Researcher: The target is a nuclear transport factor 2 family protein from Halalkalibacter oceani, possibly one domain of it. The site spans helices and a hydrophobic patch on neighbouring strands, and the binder is an antibody Fv.

Target sequence: MTNDETFIREFDQAFTSGNLTWIAEHVVEDIEWTVIGEPALKGKQALLDGISQMMAQPLEEHQLLRVVANQQWAVVEGTMEMEVEQGIRHAFSVCDLYDLEDGKVKALTTYVVDRGEVK

Starting binder: VH: EVQLVESGGGLVQPGGSLRLSCAASGFNIDDYSMNWVRQAPGKGLEWVSYITWYLGTTYYADSVKGRFTISRDNAKNSLYLQMNSLRAEDTAVYYCARMGNGAVDKENAGGLDYWGQGTLVTVSS VL: DIVMTQSPLSLPVTPGEPASISCRSSQSLLWIYLMNFLDWYLQKPGQSPQLLIYLATNRASGVPDRFSGSGSGTDFTLKISRVEAEDVGVYYCMQSYSTITFGQGTRLEIK

Computed backbone of the complex, before any changes:
């Protein structure tokens, strides 16, 4: 496992566990987080608020499938599940694209595909 | 047992100041985003301010920006609202409310899940 | 600012009958993982508000299953399948997508 892949796995874990202090140290001040289909969250504080809102709901069965990284960018494919209505869980496929600059995340683009109810 | 108890309300003249307190028990105040919500007599609910969990970033309604300051003291497990340059339209019952956080408590994963009893602020000459 | 508009503003109901309250936002409250940042609250006479529903559809702890929330994006509904006398009060929707805004309130009364 390369150093770049290790960083991205650490970032993903900090992101999904809500370790906001760690995230704040590893993103640029003018970071943009775009969930495709939504307006971008612009700036470090907007990113941290977005993570905070997402983490108020427990993400379950989070798994990384493929991680490809170098010093300039990375792609992370993963899956997770979430209860979207009381008693009803959905599975999601997620693809995160990272733009990297000097050991920090400069931009994050997230593609989320709803795979429907888990039985 | 989760409890929120507001204090510090009272009668004040326009242009005056008051400091509201909210004592929290049964949870650590820095684990949750904390809110002030007010209700003028006979009116609906109006959000005033919150302070985010963990990093403590503050946000304000436009109607109070520059006049009100939210803060917390983790050692005293208390939330505060410093109200300056008070106006008649600030007359209301002020509630302290906790935003649920599923990262801390999966059974209370969202919404303003606990509210205090409120403290009345009357701004009148 | 996101404007929240409730209808009706006054809702007289016969006990045992259903009730439905609508809430519309001036912009979408839908975000990642199908999360809609829309809550419902009840304020009974003389009491502090209490949480009923968060994220559009999740009942808060202790809330009876006769209360249900639905909707997505800009249109949301709170339903009470069979109104009881203790359900009297003012119902508020609230968005937390960008800061916080409440609807005007819907007064539910027993007729």
């Amino acid at each position: 496992m390369t150093n770049d892949e290790t960083f991205i796995r650490e970032f993903d874990q900090a992101f999904t566990s809500g370790n906001l202090t760690w995230i704040a140290e590893h993103v640029v001040e003018d970071i943009e987080w775009t969930v495709i289909g939504e307006p971008a969250l612009k700036g470090k504080q907007a990113l941290l608020d977005g993570i905070s809102q997402m983490m108020a709901q427990p993400l379950e069965e989070h798994q990384l499938l493929r991680v490809v990284a170098n010093q300039q960018w990375a792609v992370v494919e993963g899956t997770m599940e979430m209860e979207v209505e009381q008693g009803i869980r959905h599975a999601f496929s997620v693809c995160d694209l990272y733009d990297l600059e000097d050991g920090k995340v400069k931009a994050l683009t997230t593609y989320v595909v709803d795979r429907g109810e888990v039985k | 047992e989760v409890q929120l108890v507001e204090s510090g309300g009272g009668l004040v003249q326009p242009g005056g100041s008051l400091r509201l307190s909210c004592a929290a028990s049964g949870f650590n105040i820095d684990d949750y985003s904390m809110n002030w919500v007010r209700q003028a007599p006979g009116k609906g609910l109006e959000w005033v301010s919150y302070i985010t969990w963990y990093l403590g970033t503050t946000y304000y309604a436009d109607s109070v920006k520059g006049r009100f300051t939210i803060s917390r003291d983790n050692a005293k497990n208390s939330l505060y609202l410093q109200m300056n340059s008070l106006r008649a339209e600030d007359t209301a019952v002020y509630y302290c409310a906790r935003m649920g956080n599923g990262a801390v408590d999966k059974e209370n994963a969202g919404g303003l899940d606990y509210w205090g009893q409120g403290t009345l602020v009357t701004v009148s000459s | 600012d996101i404007v929240m508009t409730q209808s009706p503003l006054s809702l007289p109901v016969t006990p045992g009958e259903p009730a439905s309250i609508s809430c519309r936002s001036s912009q979408s409250l839908l975000w990642i993982y199908l999360m809609n940042f829309l809550d419902w609250y009840l304020q009974k006479p003389g009491q502090s508000p209490q949480l009923l529903i968060y994220l559009a559809t999740n009942r808060a702890s202790g809330v009876p299953d006769r209360f249900s929330g639905s909707g997505s994006g800009t249109d949301f509904t709170l339903k009470i399948s069979r109104v009881e006398a203790e359900d009297v009060g003012v119902y508020y929707c609230m968005q937390s997508y960008s800061t916080i805004t409440f609807g005007q309130g819907t007064r539910l009364e027993i007729k």

Modeller: Every structure and outcome here is computed, and no affinity is measured. Numbering runs sequentially along each chain. Binder residues are marked heavy or light; the rest are the target's. Each trial is compared with the parent, the best design so far.

Researcher: Heavy Leu55 rests on Leu20 and Leu48, and light Leu55 on Gln57. What do heavy p.Leu55Ser and light p.Leu55Asn do?

Modeller: Computed binding goes down sharply, and no reliable pose emerges. Losing nonpolar surface on both chains may be responsible.

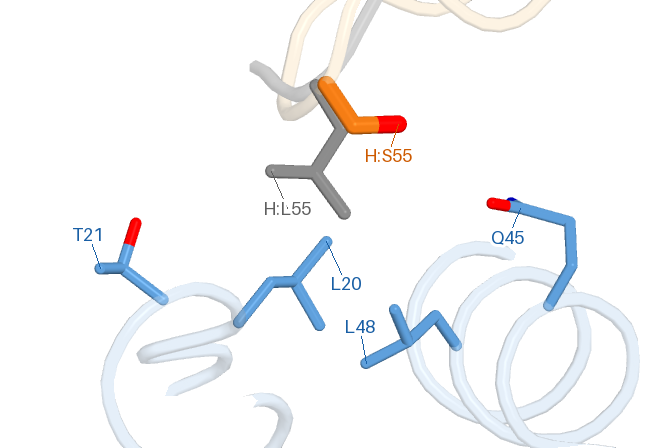
Heavy p.Leu55Ser on the parent's pose near Leu20 and Leu48, with the old side chain gray, the new orange and target residues blue. In every panel, a dashed line is a polar contact in that particular model; a bond that most other predictions lack is treated as absent in the text.

Researcher: Heavy Thr57 hydrogen-bonds to Gln45, while light Tyr33 sits in the hydrophobic patch, among Met54, Met80, Met82, Phe92 and Val112. What about heavy p.Thr57Tyr with light p.Tyr33Thr?

Modeller: The predicted effect is negative. The pose shifts, heavy Tyr57 meets Gln45 without the bond, and light Thr33 only grazes Glu38 and Val112. Threonine is probably too small to fill the patch.

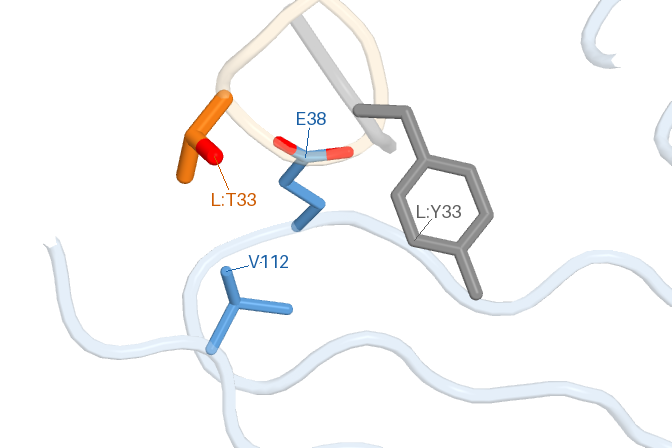
Light p.Tyr33Thr beside Glu38 and Val112.

Researcher: Heavy Trp53 hydrogen-bonds to Ser52, and light Trp31 lies against Trp33, Glu38, Gly50 and Met54. How do heavy p.Trp53Asp and light p.Trp31Phe fare?

Modeller: They are predicted to destabilize the complex greatly, leaving its geometry uncertain. Either broad indole ring could be the critical loss.

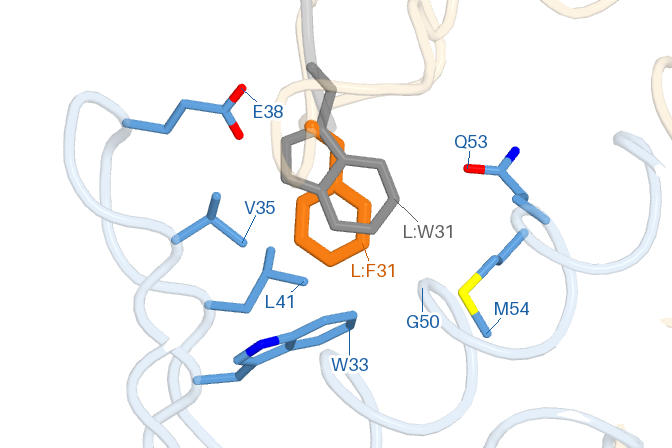
Light p.Trp31Phe near Trp33, Glu38 and Met54.

Researcher: Heavy Ala103 brushes Met55 and Ala56, and light Leu55 contacts Gln57. What follows from heavy p.Ala103Lys and light p.Leu55Phe?

Modeller: The variant is far less likely to bind, by the model. Both residues grow, so crowding is possible, but there is no dependable pose to check.

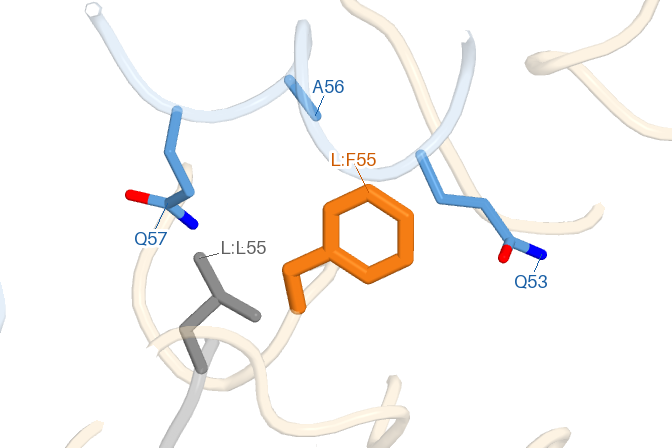
Light p.Leu55Phe near Ala56 and Gln57.

Researcher: Heavy Tyr59 hydrogen-bonds to Asp49, and heavy Gly102 to Ala56 through their backbones. What about heavy p.Tyr59Trp with heavy p.Gly102Gln?

Modeller: Computed binding goes down. Heavy Trp59 finds no stable contact, while heavy Gln102 lies against Met55 and Ala56 and bonds to the Met55 backbone. That gain apparently fails to offset the losses.

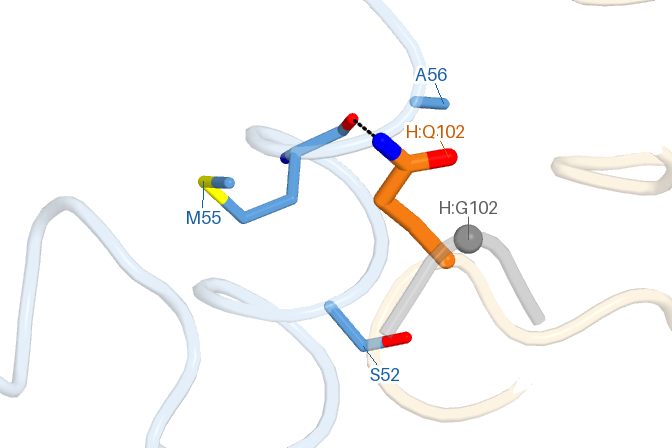
Heavy p.Gly102Gln beside Met55 and Ala56.

Researcher: Light Tyr33 occupies the patch, and light Phe37 leans on Gln53. What do light p.Tyr33Asn and light p.Phe37Thr give?

Modeller: The predicted effect is strongly negative, with no trustworthy pose. Small polar groups likely cannot replace the packing of these rings.

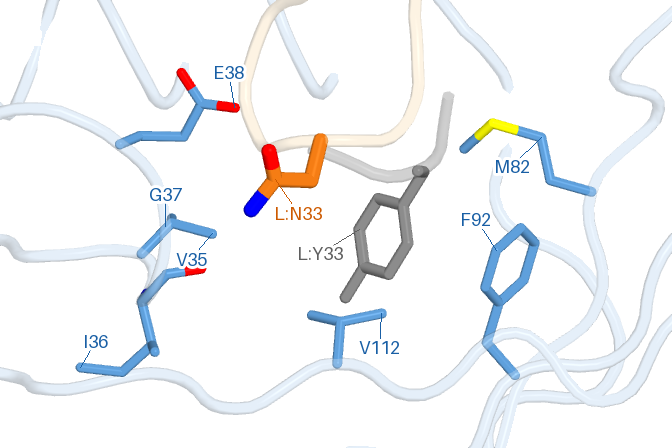
Light p.Tyr33Asn on the parent's pose near Met82, Phe92 and Val112.

Researcher: Next to light Tyr33 in the patch, light Leu34 touches Val84 and Phe92. How about light p.Tyr33Gln with light p.Leu34Ile?

Modeller: The pair is predicted to destabilize the complex. In a shifted pose, light Ile34 meets Met82 and Phe92, and light Gln33 hydrogen-bonds with Glu38 and the Val112 backbone but loses most of the patch. Polar bonds seem a poor exchange for burying a ring.

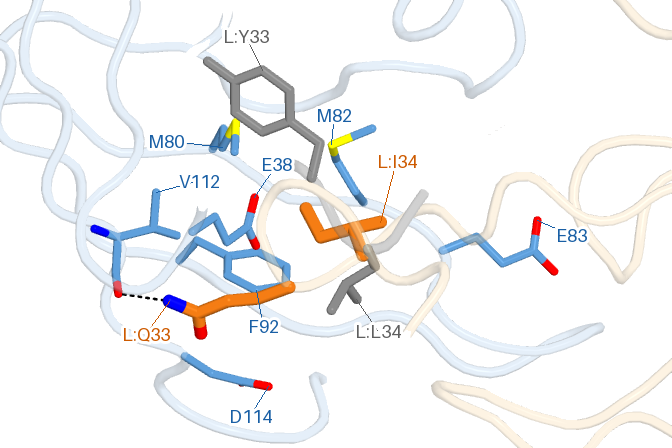
Light p.Tyr33Gln and light p.Leu34Ile among Glu38, Met82, Phe92 and Val112.

Researcher: Heavy Thr57 bonds to Gln45, and heavy Gly102 to the Ala56 backbone. What happens with heavy p.Thr57Ile and heavy p.Gly102Ala?

Modeller: Computed binding goes up, and this becomes the parent. Both bonds disappear, but heavy Ile57 rests on Gln45, and heavy Ala102 on Met55 and Ala56. The pose shifts, with heavy Thr52 bonding to Gln45 and heavy Trp53 reaching Leu20. Those two gains also appear in losing trials, so compact nonpolar packing may be the difference, though neither substitution is isolated.

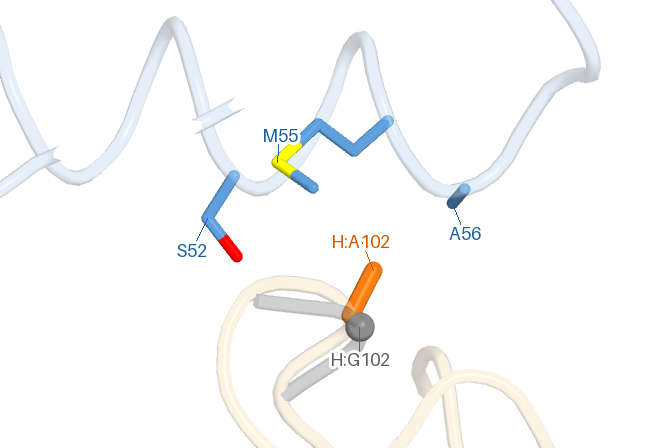
Heavy p.Gly102Ala beside Met55 and Ala56.

Researcher: Heavy Trp53 now covers Leu20 and Leu48 and bonds with Gln45 and Asp49, while heavy Tyr54 touches Leu48. What about heavy p.Trp53Thr and heavy p.Tyr54Val?

Modeller: By the model, this variant is less likely to bind. Heavy Val54 reaches both leucines, but heavy Thr53 hardly meets Leu20 or Gln45. The tryptophan's mix of packing and bonding is probably missed.

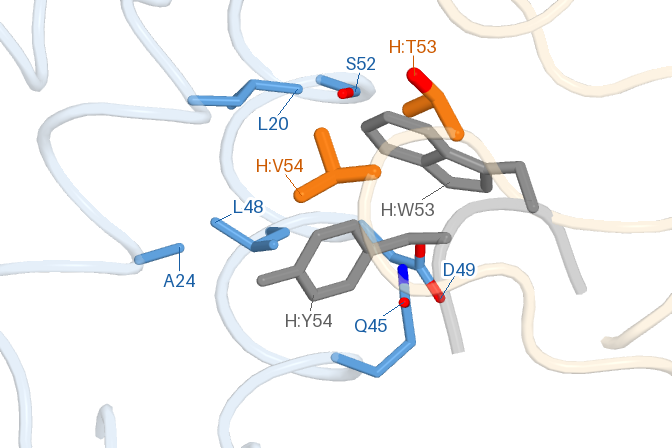
Heavy p.Trp53Thr and heavy p.Tyr54Val near Leu20, Gln45 and Leu48.

Researcher: Heavy Trp53 has those same contacts, and heavy Ala103 now sits against Leu20 and Ser52. What do heavy p.Trp53Met and heavy p.Ala103Tyr do?

Modeller: Computed binding goes down steeply. Heavy Met53 touches Leu20 and Ser52 without either hydrogen bond, and heavy Tyr103 lies on Gly18 and Met55. Heavy Ala102 loses Met55, suggesting that added bulk disturbs the loop.

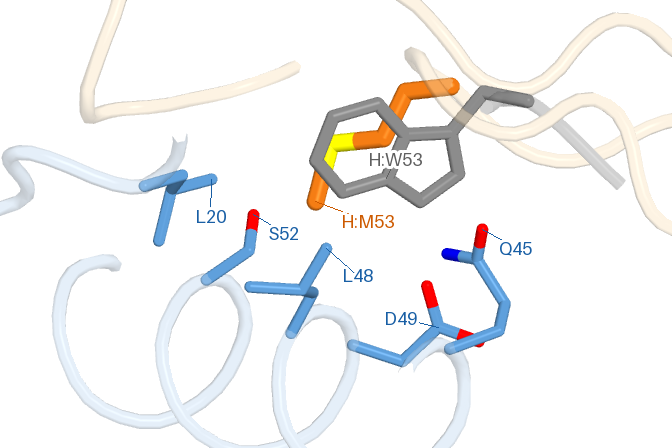
Heavy p.Trp53Met near Leu20, Asp49 and Ser52.

Researcher: Heavy Asn101 hydrogen-bonds to Ser52, and light Ile32 contacts Val35, Met54 and Val112. How do heavy p.Asn101Lys and light p.Ile32Val fare?

Modeller: Their predicted effect is large and negative. Heavy Lys101 only skims Ser52, and light Val32 keeps both valines but loses Met54. The missing hydrogen bond is a plausible cause, though this trial cannot separate the two.

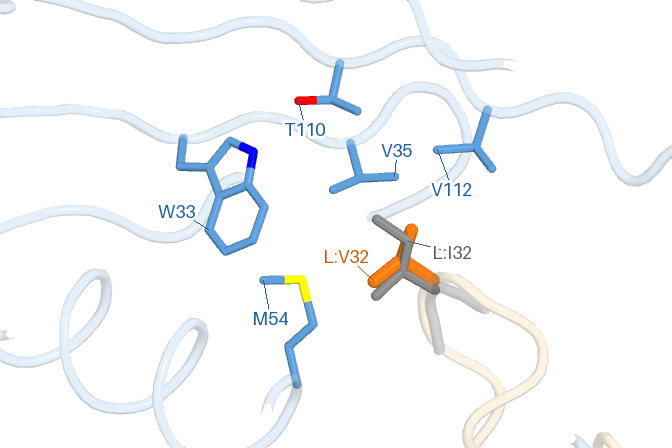
Light p.Ile32Val near Val35, Met54 and Val112.

Researcher: Heavy Ile57 rests on Gln45, and light Leu34 now on Val84 and His90. What about heavy p.Ile57Tyr with light p.Leu34Glu?

Modeller: Together they are predicted to destabilize the complex. Heavy Tyr57 keeps Gln45, and light Glu34 keeps Val84 but sits close to Asp114, where like charges probably repel.

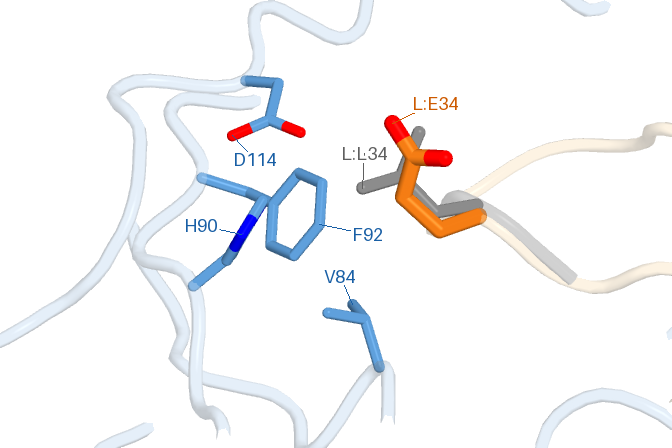
Light p.Leu34Glu near Val84, His90 and Asp114.

Researcher: Heavy Ala102 contacts Met55 and Ala56, and light Leu34 contacts Val84 and His90. What comes of heavy p.Ala102Pro and light p.Leu34Gln?

Modeller: Computed binding stays about level, so the parent remains. Heavy Pro102 adds Ser52, and light Gln34 trades His90 for a hydrogen bond to Asp114. A neutral amide seems to suit that acidic neighbour better than glutamate does.

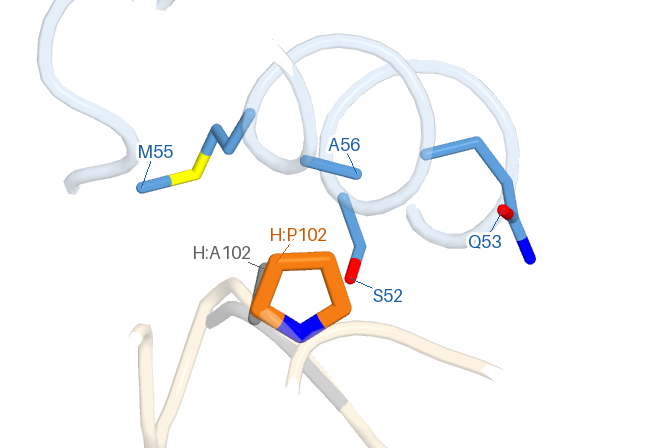
Heavy p.Ala102Pro beside Ser52, Met55 and Ala56.

Researcher: Heavy Thr52 bonds to Gln45, and light Trp31 spans Trp33, Glu38, Leu41, Gly50 and Met54. What about heavy p.Thr52Asn with light p.Trp31Tyr?

Modeller: The model makes binding much less likely and settles on no clear pose. As with phenylalanine, a single ring may be too small at light position 31, though both trials include another substitution.

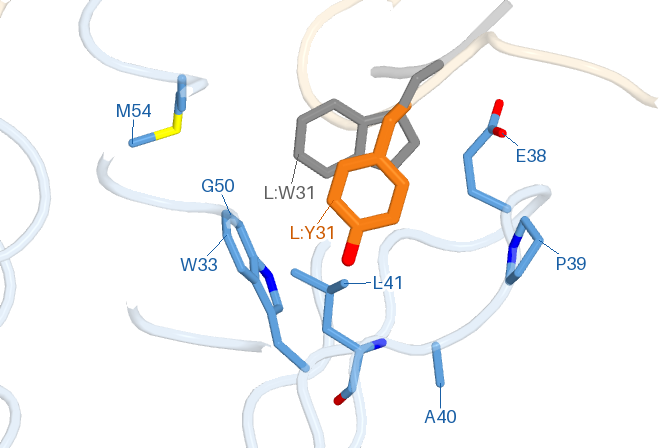
Light p.Trp31Tyr near Trp33, Leu41 and Met54.

Researcher: Heavy Trp53 engages Leu20, Leu48, Gln45 and Asp49, and light Tyr97 hydrogen-bonds to Glu38. What do heavy p.Trp53His and light p.Tyr97Val give?

Modeller: The predicted effect is negative. Heavy His53 preserves both bonds and Leu48 but misses Leu20, while light Val97 holds no lasting contact. Either loss could matter.

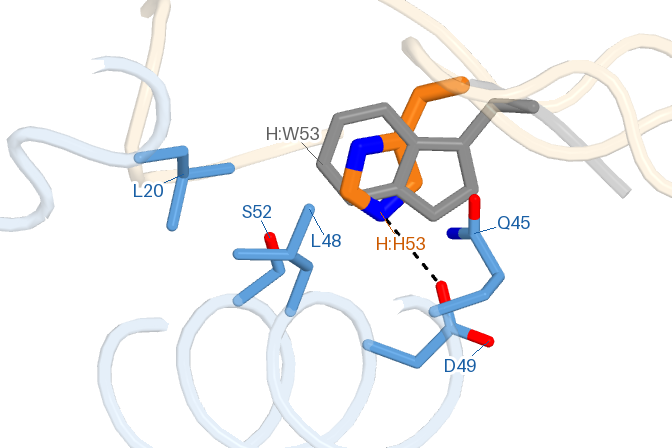
Heavy p.Trp53His near Leu20, Leu48 and Asp49.

Researcher: Light Tyr33 fills the patch, and light Asn58 just brushes Gln57. How do light p.Tyr33Phe and light p.Asn58Phe fare?

Modeller: They are predicted to stabilize the complex, giving a new parent. Light Phe33 keeps the patch, adds Val94 and bonds to Gln57 through its backbone. Light Phe58 spreads across Gln57 and Glu83 through Gln86, while light Thr57 and light Arg59 gain bonds to Gln86. Removing a hydroxyl from nonpolar surroundings and widening the interface may both help.

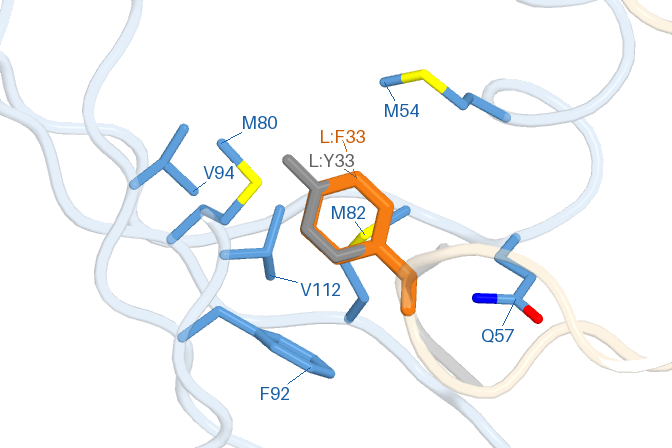
Light p.Tyr33Phe among Met54, Met82, Phe92 and Val94.

Researcher: Heavy Leu55 now touches Gln45 and bonds to it through the backbone, and light Ile32 contacts Trp33, Val35 and Met54. What about heavy p.Leu55Gln with light p.Ile32Val?

Modeller: Computed binding goes up, and both substitutions are kept. Heavy Gln55 retains Gln45 and adds a hydrogen bond to Glu29, a possible source of the gain. Light Val32 sits on Val35 and Val112. Its tolerance here points to heavy Lys101 as the earlier problem, although the parent differs.

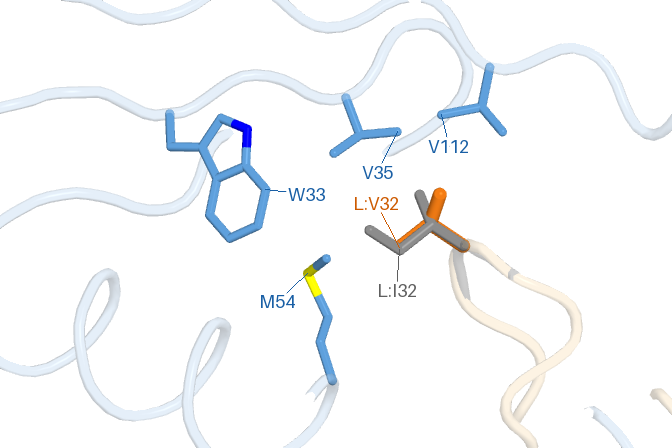
Light p.Ile32Val beside Val35 and Val112.

Researcher: Which design is best overall?

Modeller: This one, whose predicted binding is far above the start, with a confidently modelled interface. It carries heavy p.Leu55Gln, p.Thr57Ile and p.Gly102Ala, plus light p.Ile32Val, p.Tyr33Phe and p.Asn58Phe.

Final binder: VH: EVQLVESGGGLVQPGGSLRLSCAASGFNIDDYSMNWVRQAPGKGLEWVSYITWYQGITYYADSVKGRFTISRDNAKNSLYLQMNSLRAEDTAVYYCARMGNAAVDKENAGGLDYWGQGTLVTVSS VL: DIVMTQSPLSLPVTPGEPASISCRSSQSLLWVFLMNFLDWYLQKPGQSPQLLIYLATFRASGVPDRFSGSGSGTDFTLKISRVEAEDVGVYYCMQSYSTITFGQGTRLEIK

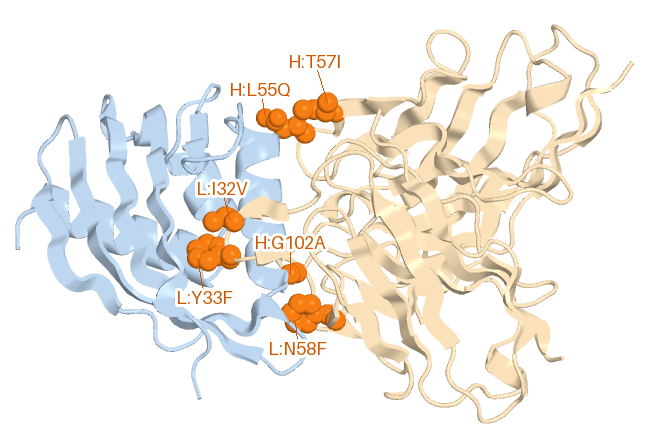
The final complex, with the target pale blue, the binder pale orange and side chains that differ from the start as orange spheres.

Researcher: What does this target want from a binder?

Modeller: The predictions favor aromatic anchors: light Phe33 in the hydrophobic patch, light Trp31 beside Trp33 and Met54, heavy Trp53 across Leu20 and Leu48, and light Phe58 along Glu83 to Gln86. They favor compact nonpolar residues at heavy 57, 102 and 103 and light 32, with neutral hydrogen-bonding partners at heavy Thr52 for Gln45, heavy Gln55 for Glu29 and heavy Asn101 for Ser52. They argue against shrinking either tryptophan, putting small polar residues at light 33, enlarging heavy 103, or placing lysine at heavy 101 or an acid near Asp114. Because substitutions come in pairs, each individual preference remains an inference.